Reshaping an antibody against a Rhizobium BON domain-containing protein

The target is a BON domain-containing protein from Rhizobium, possibly just one domain of it: MKFGPDNYNHEERCSQGHSSASTIATIEAALSADPEIDSSAIEIRMLGPVVLLEGFITKAVDRDKAISLAAMIVGWENVHDRMLSRFPTQ

The starting antibody Fv, numbered sequentially along each chain: VH: QVQLVQSGAEVKKPGASVKVSCKASGYTFTFYNIHWVRQAPGQGLEWMGTIILYNGGTNYAQKFQGRVSMTRDTSTSTVYMELSSLRYEDTAVYYCARPQSSASSSGSYSGAIALYYWGQGTLVTVSS VL: QSVLTQPASVSGSPGQSITISCTGTSSDVEAYDFVSWYQQHPGKAPKLMIYEANKRPSGVSSRFSGSKSGNTASLTISGLQAEDEADYYCFSVASDDSWVFGGGTKLTVL

This is the structural model for those sequences.
């Protein structure tokens, strides 16, 4: 398994050590605290110092908001946006 | 115009400490991290660490853990790097550097470290 | 990864193409998506030439190109000119929350 352990019931999630897990948790908390962002399908992964934002967004404005929240924690150069758009068509 | 201006050359004895400053101008100071890179005479570039200027958090290369401290003063737009317990091997030019965030023509942010802006360098000489 | 290995020197004639390699130790090939390359002339601060493996910042000649394959990133300089004579460094993510420079390559234009 290339992914490290995690501390909840999800099947194995990679952990890069204590500071990486803390960084992910901090970003997740910031995203969850903003009621304007639908962050339920956003996934966060670390590659060394780089935060990879993956998964899906459902509103175009949420992309910039999610990037900015992560950047406040790790710095703009360390945020890489890989999120895909899943917009309601109706 | 973005500028990083560093403090002047220093001569120190083994066992002392040195504190190098890097004053930033031409941009919003807290929006970008500052990295420190050194180069011993005739040697290659060596990454020392970074300070996240938004919150003051730091990441140091393991080689320097316990000897390096990076701090900032937002009121003067200045970053400091302090290296303690100096050895002869710490003789080097010390650079501060700021990344440039990348942007596509569509306006989407695409981040990766790209040390685009460099200070002029500060020579620190450790001699008896 | 804790080491990026570059050849100590390469040389070429004016007008030729040369390639400088940067080989890391990480089996996670995504680490090489974040390689940047720096040119340094004697007595000067480094200058960014390539970022994110293959992108050029504004003002850098299209004679400079970057690529990656497996655990190796490459800088290619085409149409070699005298002013290209310099030291070249790769730079990438390391394991944990740090970054690392390659050992550097001296390019001589003969």
């Amino acid at each position: 398994m290339k992914f490290g352990p995690d501390n909840y019931n999800h099947e194995e999630r990679c952990s890069q050590g204590h500071s990486s897990a803390s960084t992910i948790a901090t970003i997740e908390a910031a995203l969850s605290a903003d009621p304007e962002i639908d962050s339920s399908a956003i996934e966060i992964r670390m590659l060394g110092p780089v935060v990879l934002l993956e998964g899906f967004i459902t509103k175009a404005v949420d992309r910039d908001k999610a990037i900015s929240l992560a950047a406040m924690i790790v710095g703009w150069e360390n945020v890489h946006d890989r999120m895909l758009s899943r917009f309601p068509t109706q | 115009q973005v500028q990083l201006v560093q403090s002047g050359a220093e001569v120190k004895k083994p066992g002392a400490s040195v504190k190098v400053s890097c004053k930033a101008s031409g941009y919003t100071f807290t929006f970008y991290n500052i990295h420190w890179v050194r180069q011993a005479p005739g040697q290659g570039l060596e990454w020392m660490g970074t300070i996240i200027l938004y919150n003051g958090g730091t990441n140091y290369a393991q080689k320097f853990q316990g000897r390096v401290s990076m701090t900032r003063d937002t009121s003067t737009s200045t970053v400091y790097m302090e290296l303690s317990s100096l050895r002869y091997e710490d003789t080097a030019v010390y650079y501060c550097a700021r990344p440039q965030s990348s942007a596509s023509s569509s306006g989407s942010y695409s981040g990766a470290i790209a040390l685009y802006y460099w200070g002029q360098g500060t020579l620190v000489t450790v001699s008896s | 990864q804790s080491v990026l290995t570059q050849p100590a020197s390469v040389s070429g004639s004016p007008g030729q193409s040369i390639t400088i390699s940067c080989t890391g130790t990480s089996s996670d090939v995504e680490a090489y998506d974040f390689v940047s390359w720096y040119q340094q002339h004697p007595g000067k601060a480094p200058k960014l030439m390539i970022y994110e493996a293959n992108k050029r910042p504004s003002g850098v000649s299209s004679r400079f190109s970057g690529s990656k394959s497996g655990n190796t990133a490459s800088l290619t300089i085409s149409g070699l000119q005298a002013e290209d004579e310099a030291d070249y460094y790769c730079f990438s993510v390391a394991s944990d929350d740090s970054w690392v420079f390659g050992g550097g390559t001296k390019l001589t234009v003969l």

Every structure and binding outcome here comes from prediction, not from measurement.

Q: Heavy-chain I52 rests against target V74. What does I to F at position 52 do?

A: The candidate ranks lower than the starting design, which stays the reference. The model cannot place it reliably, perhaps because a rigid aromatic ring is too bulky here.

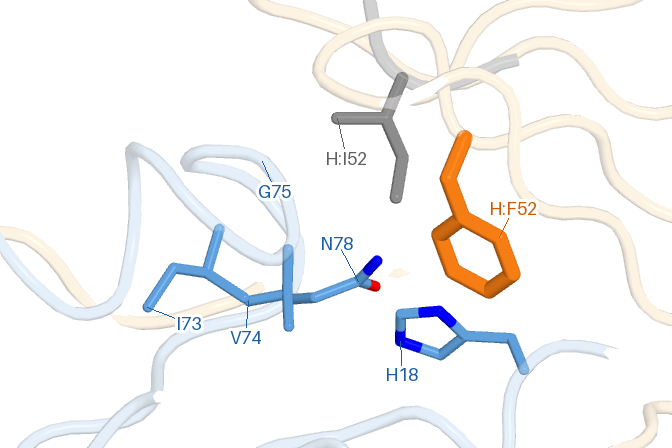
Heavy-chain I to F at position 52 near target I73 and V74, with the old side chain gray, the new one orange and target residues blue. Each close-up shows one of several predicted models, with close polar atoms joined by dashes; the text goes by what most predictions agree on, which may be fewer bonds.

Q: What about heavy-chain Y to D at position 109 and A to G at 112, with light-chain E to G at 30? The tyrosine lies against target W76, the alanine grazes target E77, and the glutamate forms salt bridges with target R45 and R82.

A: This is expected to be a much weaker binder, and no dependable pose emerges. Losing either the aromatic contact or the charge pairing could be responsible.

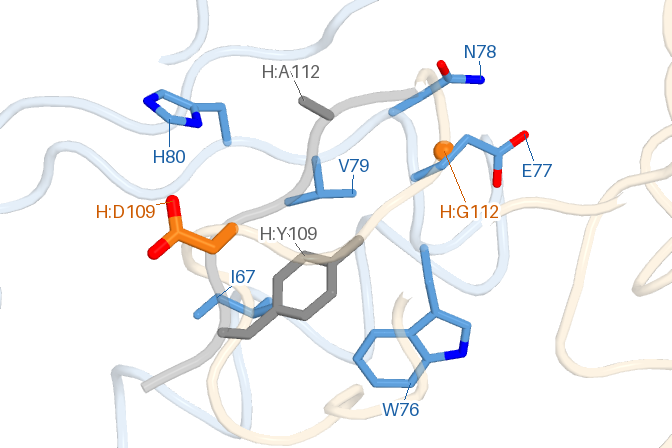
Heavy-chain Y to D at 109 and A to G at 112, overlaid on the reference pose near target W76 and E77.

Q: In the light chain, D33 pairs with target R82, A94 brushes target G48 and P49, and W99 covers target P49 and V50. How do D to S at position 33, A to M at 94 and W to F at 99 fare?

A: They are predicted to be very damaging, leaving the placement uncertain. A charge disappears and the side chains beside target P49 change size, but these effects cannot be separated.

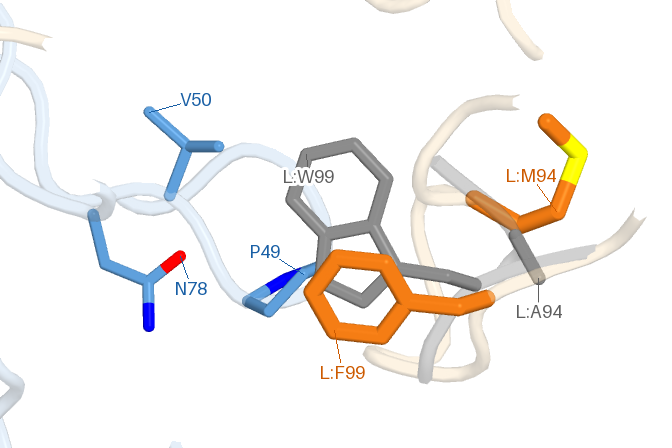
Light-chain W to F at 99 and A to M at 94, overlaid on the reference pose near target P49 and V50.

Q: And light-chain D to E at position 97 with W to Y at 99? The aspartate only skims target S19, G48 and P49, while the tryptophan covers target P49 and V50.

A: The pair ranks far higher and becomes the reference. Light-chain E97 hydrogen-bonds to target T23 and lies against target M46 and P49, plausibly thanks to its extra reach. Light-chain Y99 keeps a ring on target P49 and adds a hydrogen bond to target N78. Elsewhere, light-chain E30 no longer sits near the like-charged target E54, and light-chain D33 loses its salt bridge.

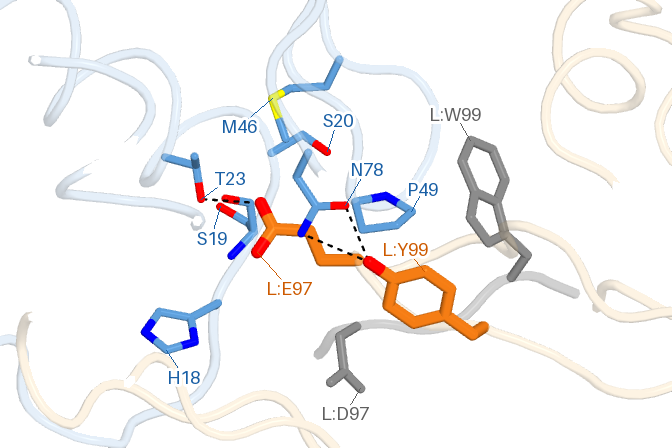
Light-chain D to E at 97 and W to Y at 99, with target T23, M46, P49 and N78.

Q: Heavy-chain G111 hydrogen-bonds through its backbone to target V79 and H80. What follows from G to I at position 111, plus light-chain E to G at 30, which pairs with target R45 and R82, and S to A at 98, on the fringe of target P49?

A: The candidate is far less likely to bind, by the model, and has no settled pose. A branched side chain may obstruct the close backbone approach, though the missing glutamate is also a suspect.

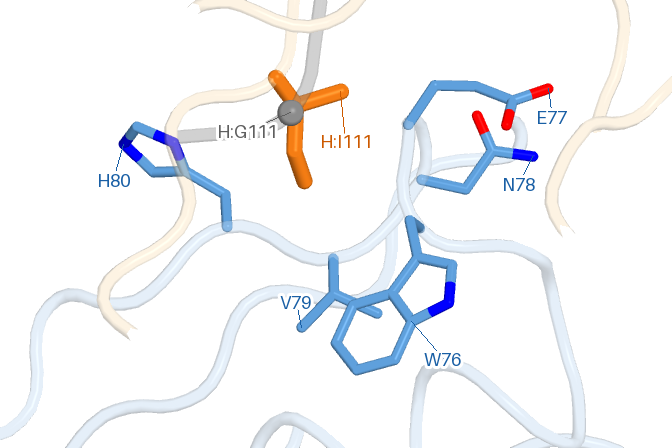
Heavy-chain G to I at 111, beside target V79 and H80.

Q: Take heavy-chain N to H at position 55 and G to L at 111, with light-chain Y to V at 99. The asparagine contacts target R13 and bonds to the target M72 backbone, the glycine bonds to target V79 and H80, and the tyrosine meets target P49 and N78. What happens?

A: The set is predicted to be very harmful, with no trustworthy complex. Each mutation alters a hydrogen-bonding residue, so any could contribute.

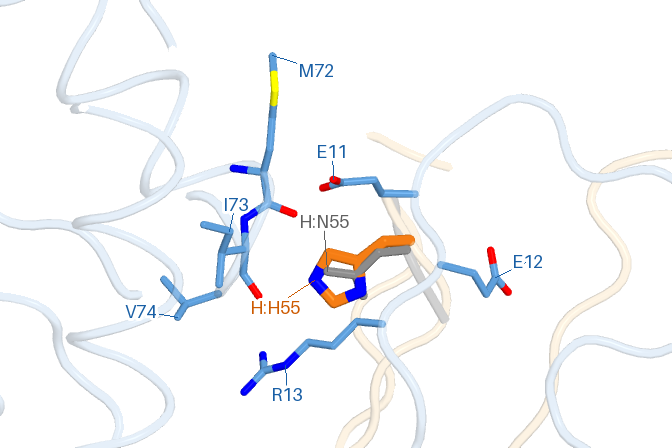
Heavy-chain N to H at 55, overlaid on the reference pose near target R13 and M72.

Q: Heavy-chain A112 grazes target E77, and light-chain Y99 engages target P49 and N78. How about A to L at position 112 and Y to K at 99?

A: This ranks far lower, and its pose is unresolved. Lysine is probably a poor substitute for a ring against proline, and leucine may add crowding.

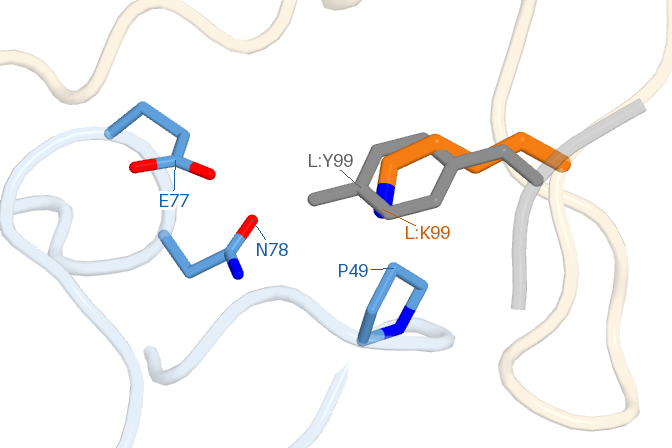
Light-chain Y to K at 99, with target P49, E77 and N78.

Q: In the reference, heavy-chain I52 touches target I73 and V74. What does I to M at position 52 bring?

A: A weaker binder is expected. Methionine keeps only the target V74 contact, suggesting that compact, branched isoleucine fits these surroundings better.

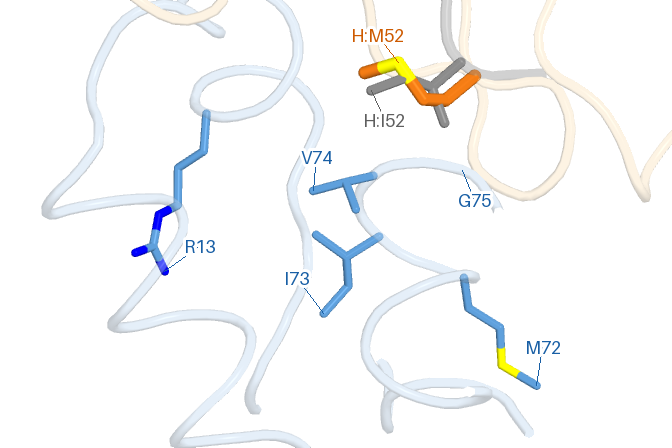
Heavy-chain I to M at 52, beside target I73 and V74.

Q: Heavy-chain S102 and light-chain S98 sit at the edges of target W76 and P49, respectively. What comes of S to I at position 102 and S to T at 98?

A: They are predicted to be harmless, ranking about level, and the reference stays. The isoleucine settles against target W76 while the threonine remains peripheral, so added contact need not mean a gain.

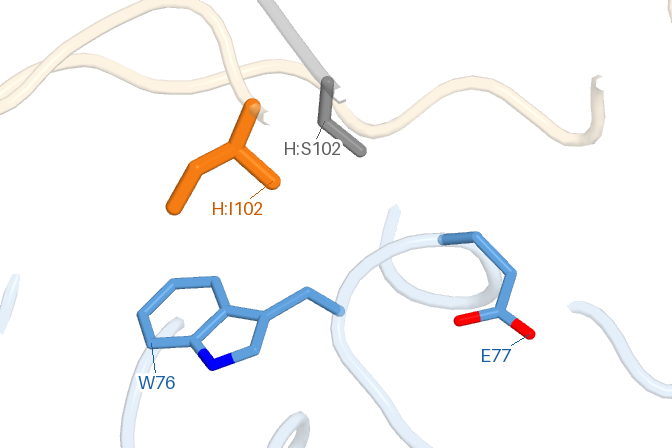
Heavy-chain S to I at 102, near target W76 and E77.

Q: Heavy-chain P99 lies against target E77. What about P to I at position 99?

A: The candidate ranks lower. Isoleucine still meets target E77, but heavy-chain I113 loses its contact there. Proline's rigidity may help hold this loop in shape.

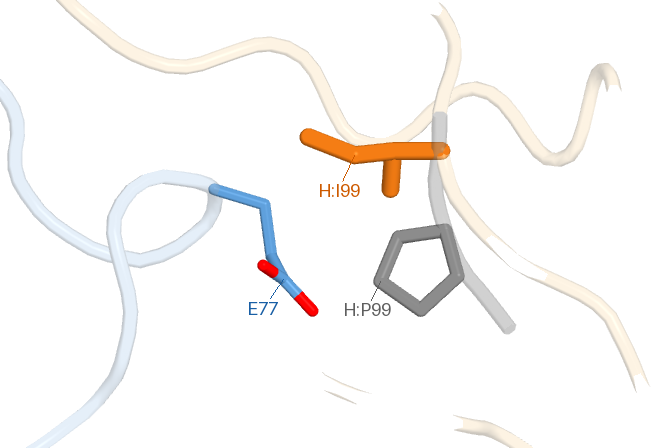
Heavy-chain P to I at 99, beside target E77.

Q: Heavy-chain A112 makes only glancing contact with target E77. How does A to T at position 112 fare?

A: It is predicted to be helpful and joins the reference. Threonine touches target E77 just as lightly, so the contacts do not explain the gain.

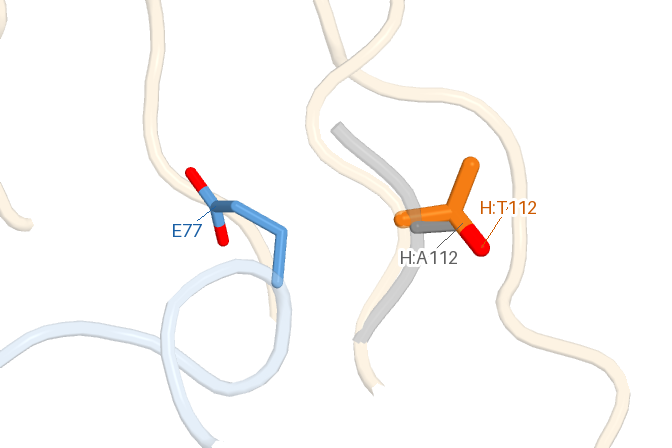
Heavy-chain A to T at 112, near target E77.

Q: What does heavy-chain G to D at position 111 do, where glycine bonds through its backbone to target V79 and H80?

A: It is predicted to be severely damaging. The pose shifts, those bonds vanish, and the aspartate lands against target E77, another acid. Heavy-chain Y109 also loses its contact with target V79 and its bond to the target W76 backbone. Together with the isoleucine and leucine candidates, this suggests there is little room for a side chain.

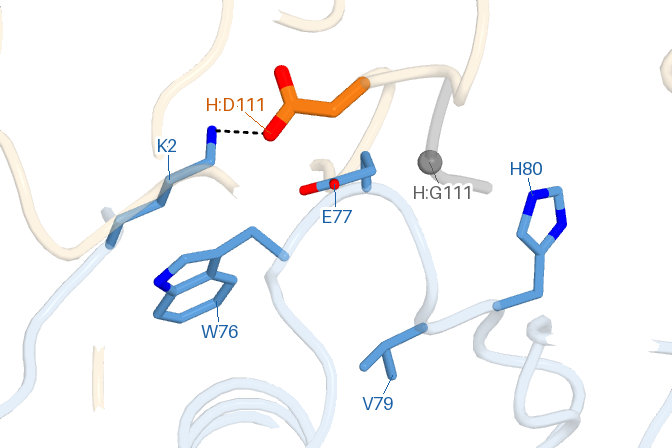
Heavy-chain G to D at 111, with target E77, V79 and H80.

Q: In the heavy chain, F31 brushes target W76, I52 touches target I73 and V74, and S101 has no consistent partner. What about F to Q at position 31, I to M at 52 and S to V at 101?

A: The trio ranks far lower. The glutamine stays marginal and the methionine reaches only target V74. The valine presses against target W76 and E77, while heavy-chain G111 loses its bond to target H80, so the added bulk may disturb the loop.

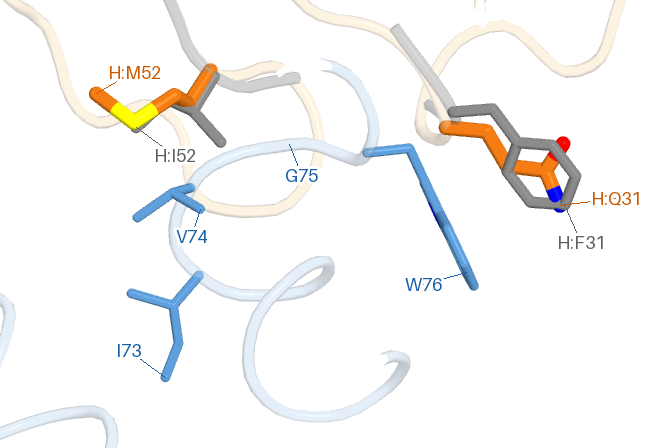
Heavy-chain I to M at 52 and F to Q at 31, with target I73, V74 and W76.

Q: Heavy-chain F31 skims target W76, and light-chain D28 and A31 skim target L47. What follows from heavy-chain F to Y at position 31, with light-chain D to E at 28 and A to S at 31?

A: These are predicted to be tolerated, with no real gain, and are not kept. The tyrosine stays marginal, the glutamate leans on target L47, and the serine has no steady contact. Such modest changes at the rim seem to matter little.

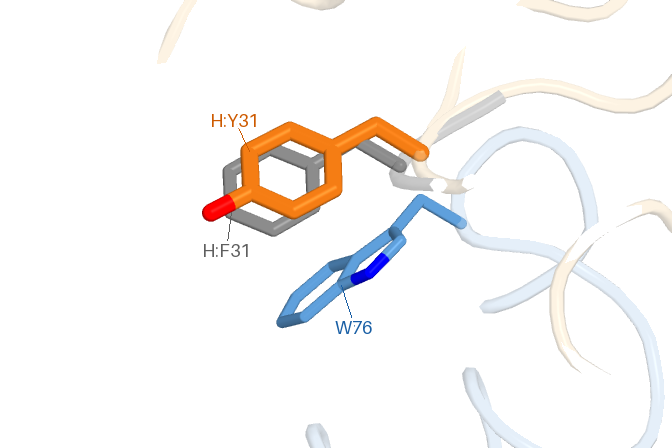
Heavy-chain F to Y at 31, near target W76.

Q: Consider heavy-chain S to D at position 108, at the edge of target D81, with light-chain F to M at 34 and A to K at 94. The phenylalanine nestles against target L47, V50 and H80, and the alanine grazes target G48 and P49. What is the result?

A: A much weaker binder is expected, despite a new hydrogen bond from heavy-chain N59 to target H18. The aspartate puts a negative charge beside target D81, the methionine loses target H80, and the lysine stays peripheral. Repulsion and poorer packing are both plausible causes.

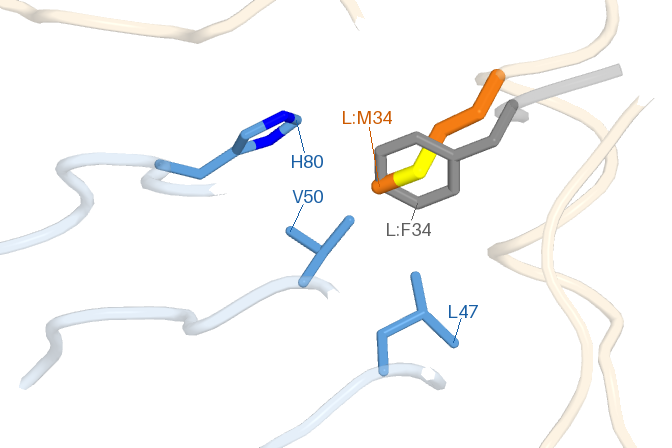
Light-chain F to M at 34, with target L47, V50 and H80.

Q: How does heavy-chain G to D at position 111 fare with light-chain F to Y at 34 and Y to F at 99? The old residues meet, in turn, target V79 and H80; L47, V50 and H80; and P49 and N78.

A: The candidate is far less likely to bind, by the model, which finds no convincing placement. The aspartate is already very costly alone, so this says little about the aromatic swaps.

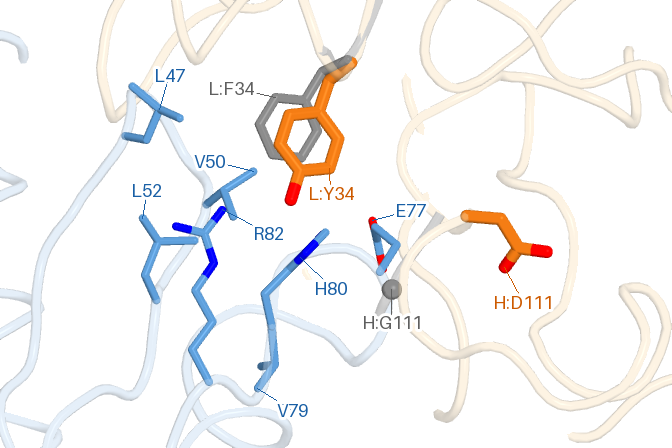
Light-chain F to Y at 34 and heavy-chain G to D at 111, overlaid on the reference pose near target L47, V50, V79 and H80.

Q: What about heavy-chain F to Q at position 31, Y to L at 32 and I to M at 52? The phenylalanine brushes target W76, the tyrosine has no steady partner, and the isoleucine touches target I73 and V74.

A: The combination is predicted to be advantageous and becomes the reference. Heavy-chain Q31 lies against target M72 and W76, bonding to the latter through both backbone and side chain. The leucine meets target E77 and the methionine target I73. Heavy-chain F29 gains contact with target W76, and heavy-chain N33 and T58 add backbone bonds to target E77 and H18, respectively. The same glutamine and methionine rank far lower alongside valine at 101, so context matters. Leucine may let the loop reseat, though it is never tested alone.

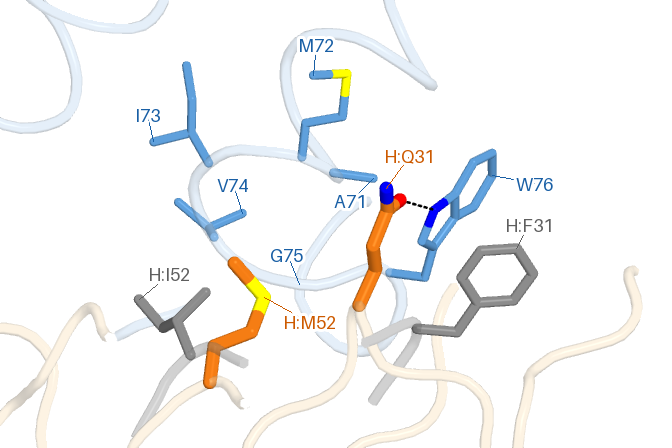
Heavy-chain I to M at 52 and F to Q at 31, with target M72, I73 and W76.

Q: Heavy-chain T58 bonds through its backbone to target H18. What does T to Q at position 58 do?

A: It ranks about the same, and the reference stays. Glutamine only brushes target H18, suggesting that the bond contributes little.

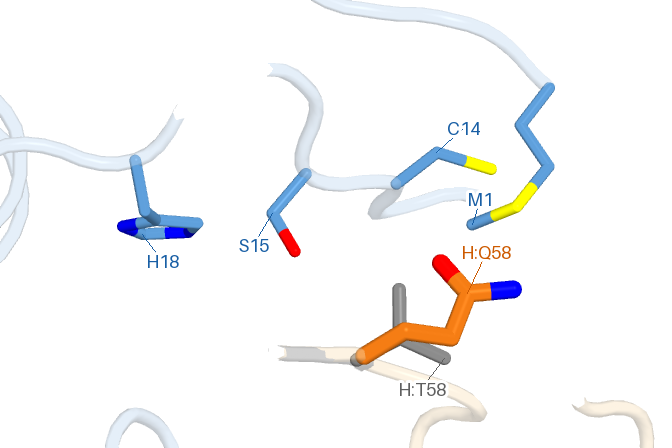
Heavy-chain T to Q at 58, near target H18.

The best design ranks far higher than the start and has a confidently predicted interface. It carries heavy-chain Q31, L32, M52 and T112 with light-chain E97 and Y99: VH: QVQLVQSGAEVKKPGASVKVSCKASGYTFTQLNIHWVRQAPGQGLEWMGTIMLYNGGTNYAQKFQGRVSMTRDTSTSTVYMELSSLRYEDTAVYYCARPQSSASSSGSYSGTIALYYWGQGTLVTVSS VL: QSVLTQPASVSGSPGQSITISCTGTSSDVEAYDFVSWYQQHPGKAPKLMIYEANKRPSGVSSRFSGSKSGNTASLTISGLQAEDEADYYCFSVASDESYVFGGGTKLTVL

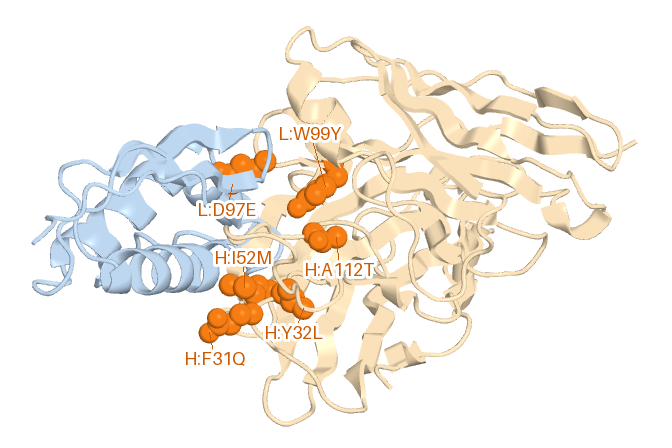
The final complex, with the target pale blue, the binder pale orange and side chains that differ from the start as orange spheres.

The predictions favor a binder that closely follows the target from M72 to R82. In the heavy chain, that means glycine at 111 for backbone bonding to target V79 and H80, aromatic Y109 against target W76, and P99 and the hydrogen-bonding N33 at target E77. Threonine is preferred to alanine at 112. Polar Q31 and hydrophobic L32 and M52 are favored as a set.

In the light chain, the predictions favor E97 and Y99 together, combining hydrogen bonds to target T23 and N78 with packing around target P49. They also support keeping acidic E30 opposite target R45 and R82, and aromatic F34 against target L47, V50 and H80, though neither is changed alone.

They argue against enlarging heavy-chain G111, replacing heavy-chain P99 with isoleucine, or swapping heavy-chain I52 for phenylalanine or methionine on its own. On the evidence of combined mutations, they also discourage an acid beside target D81 and a non-aromatic residue at light-chain position 99.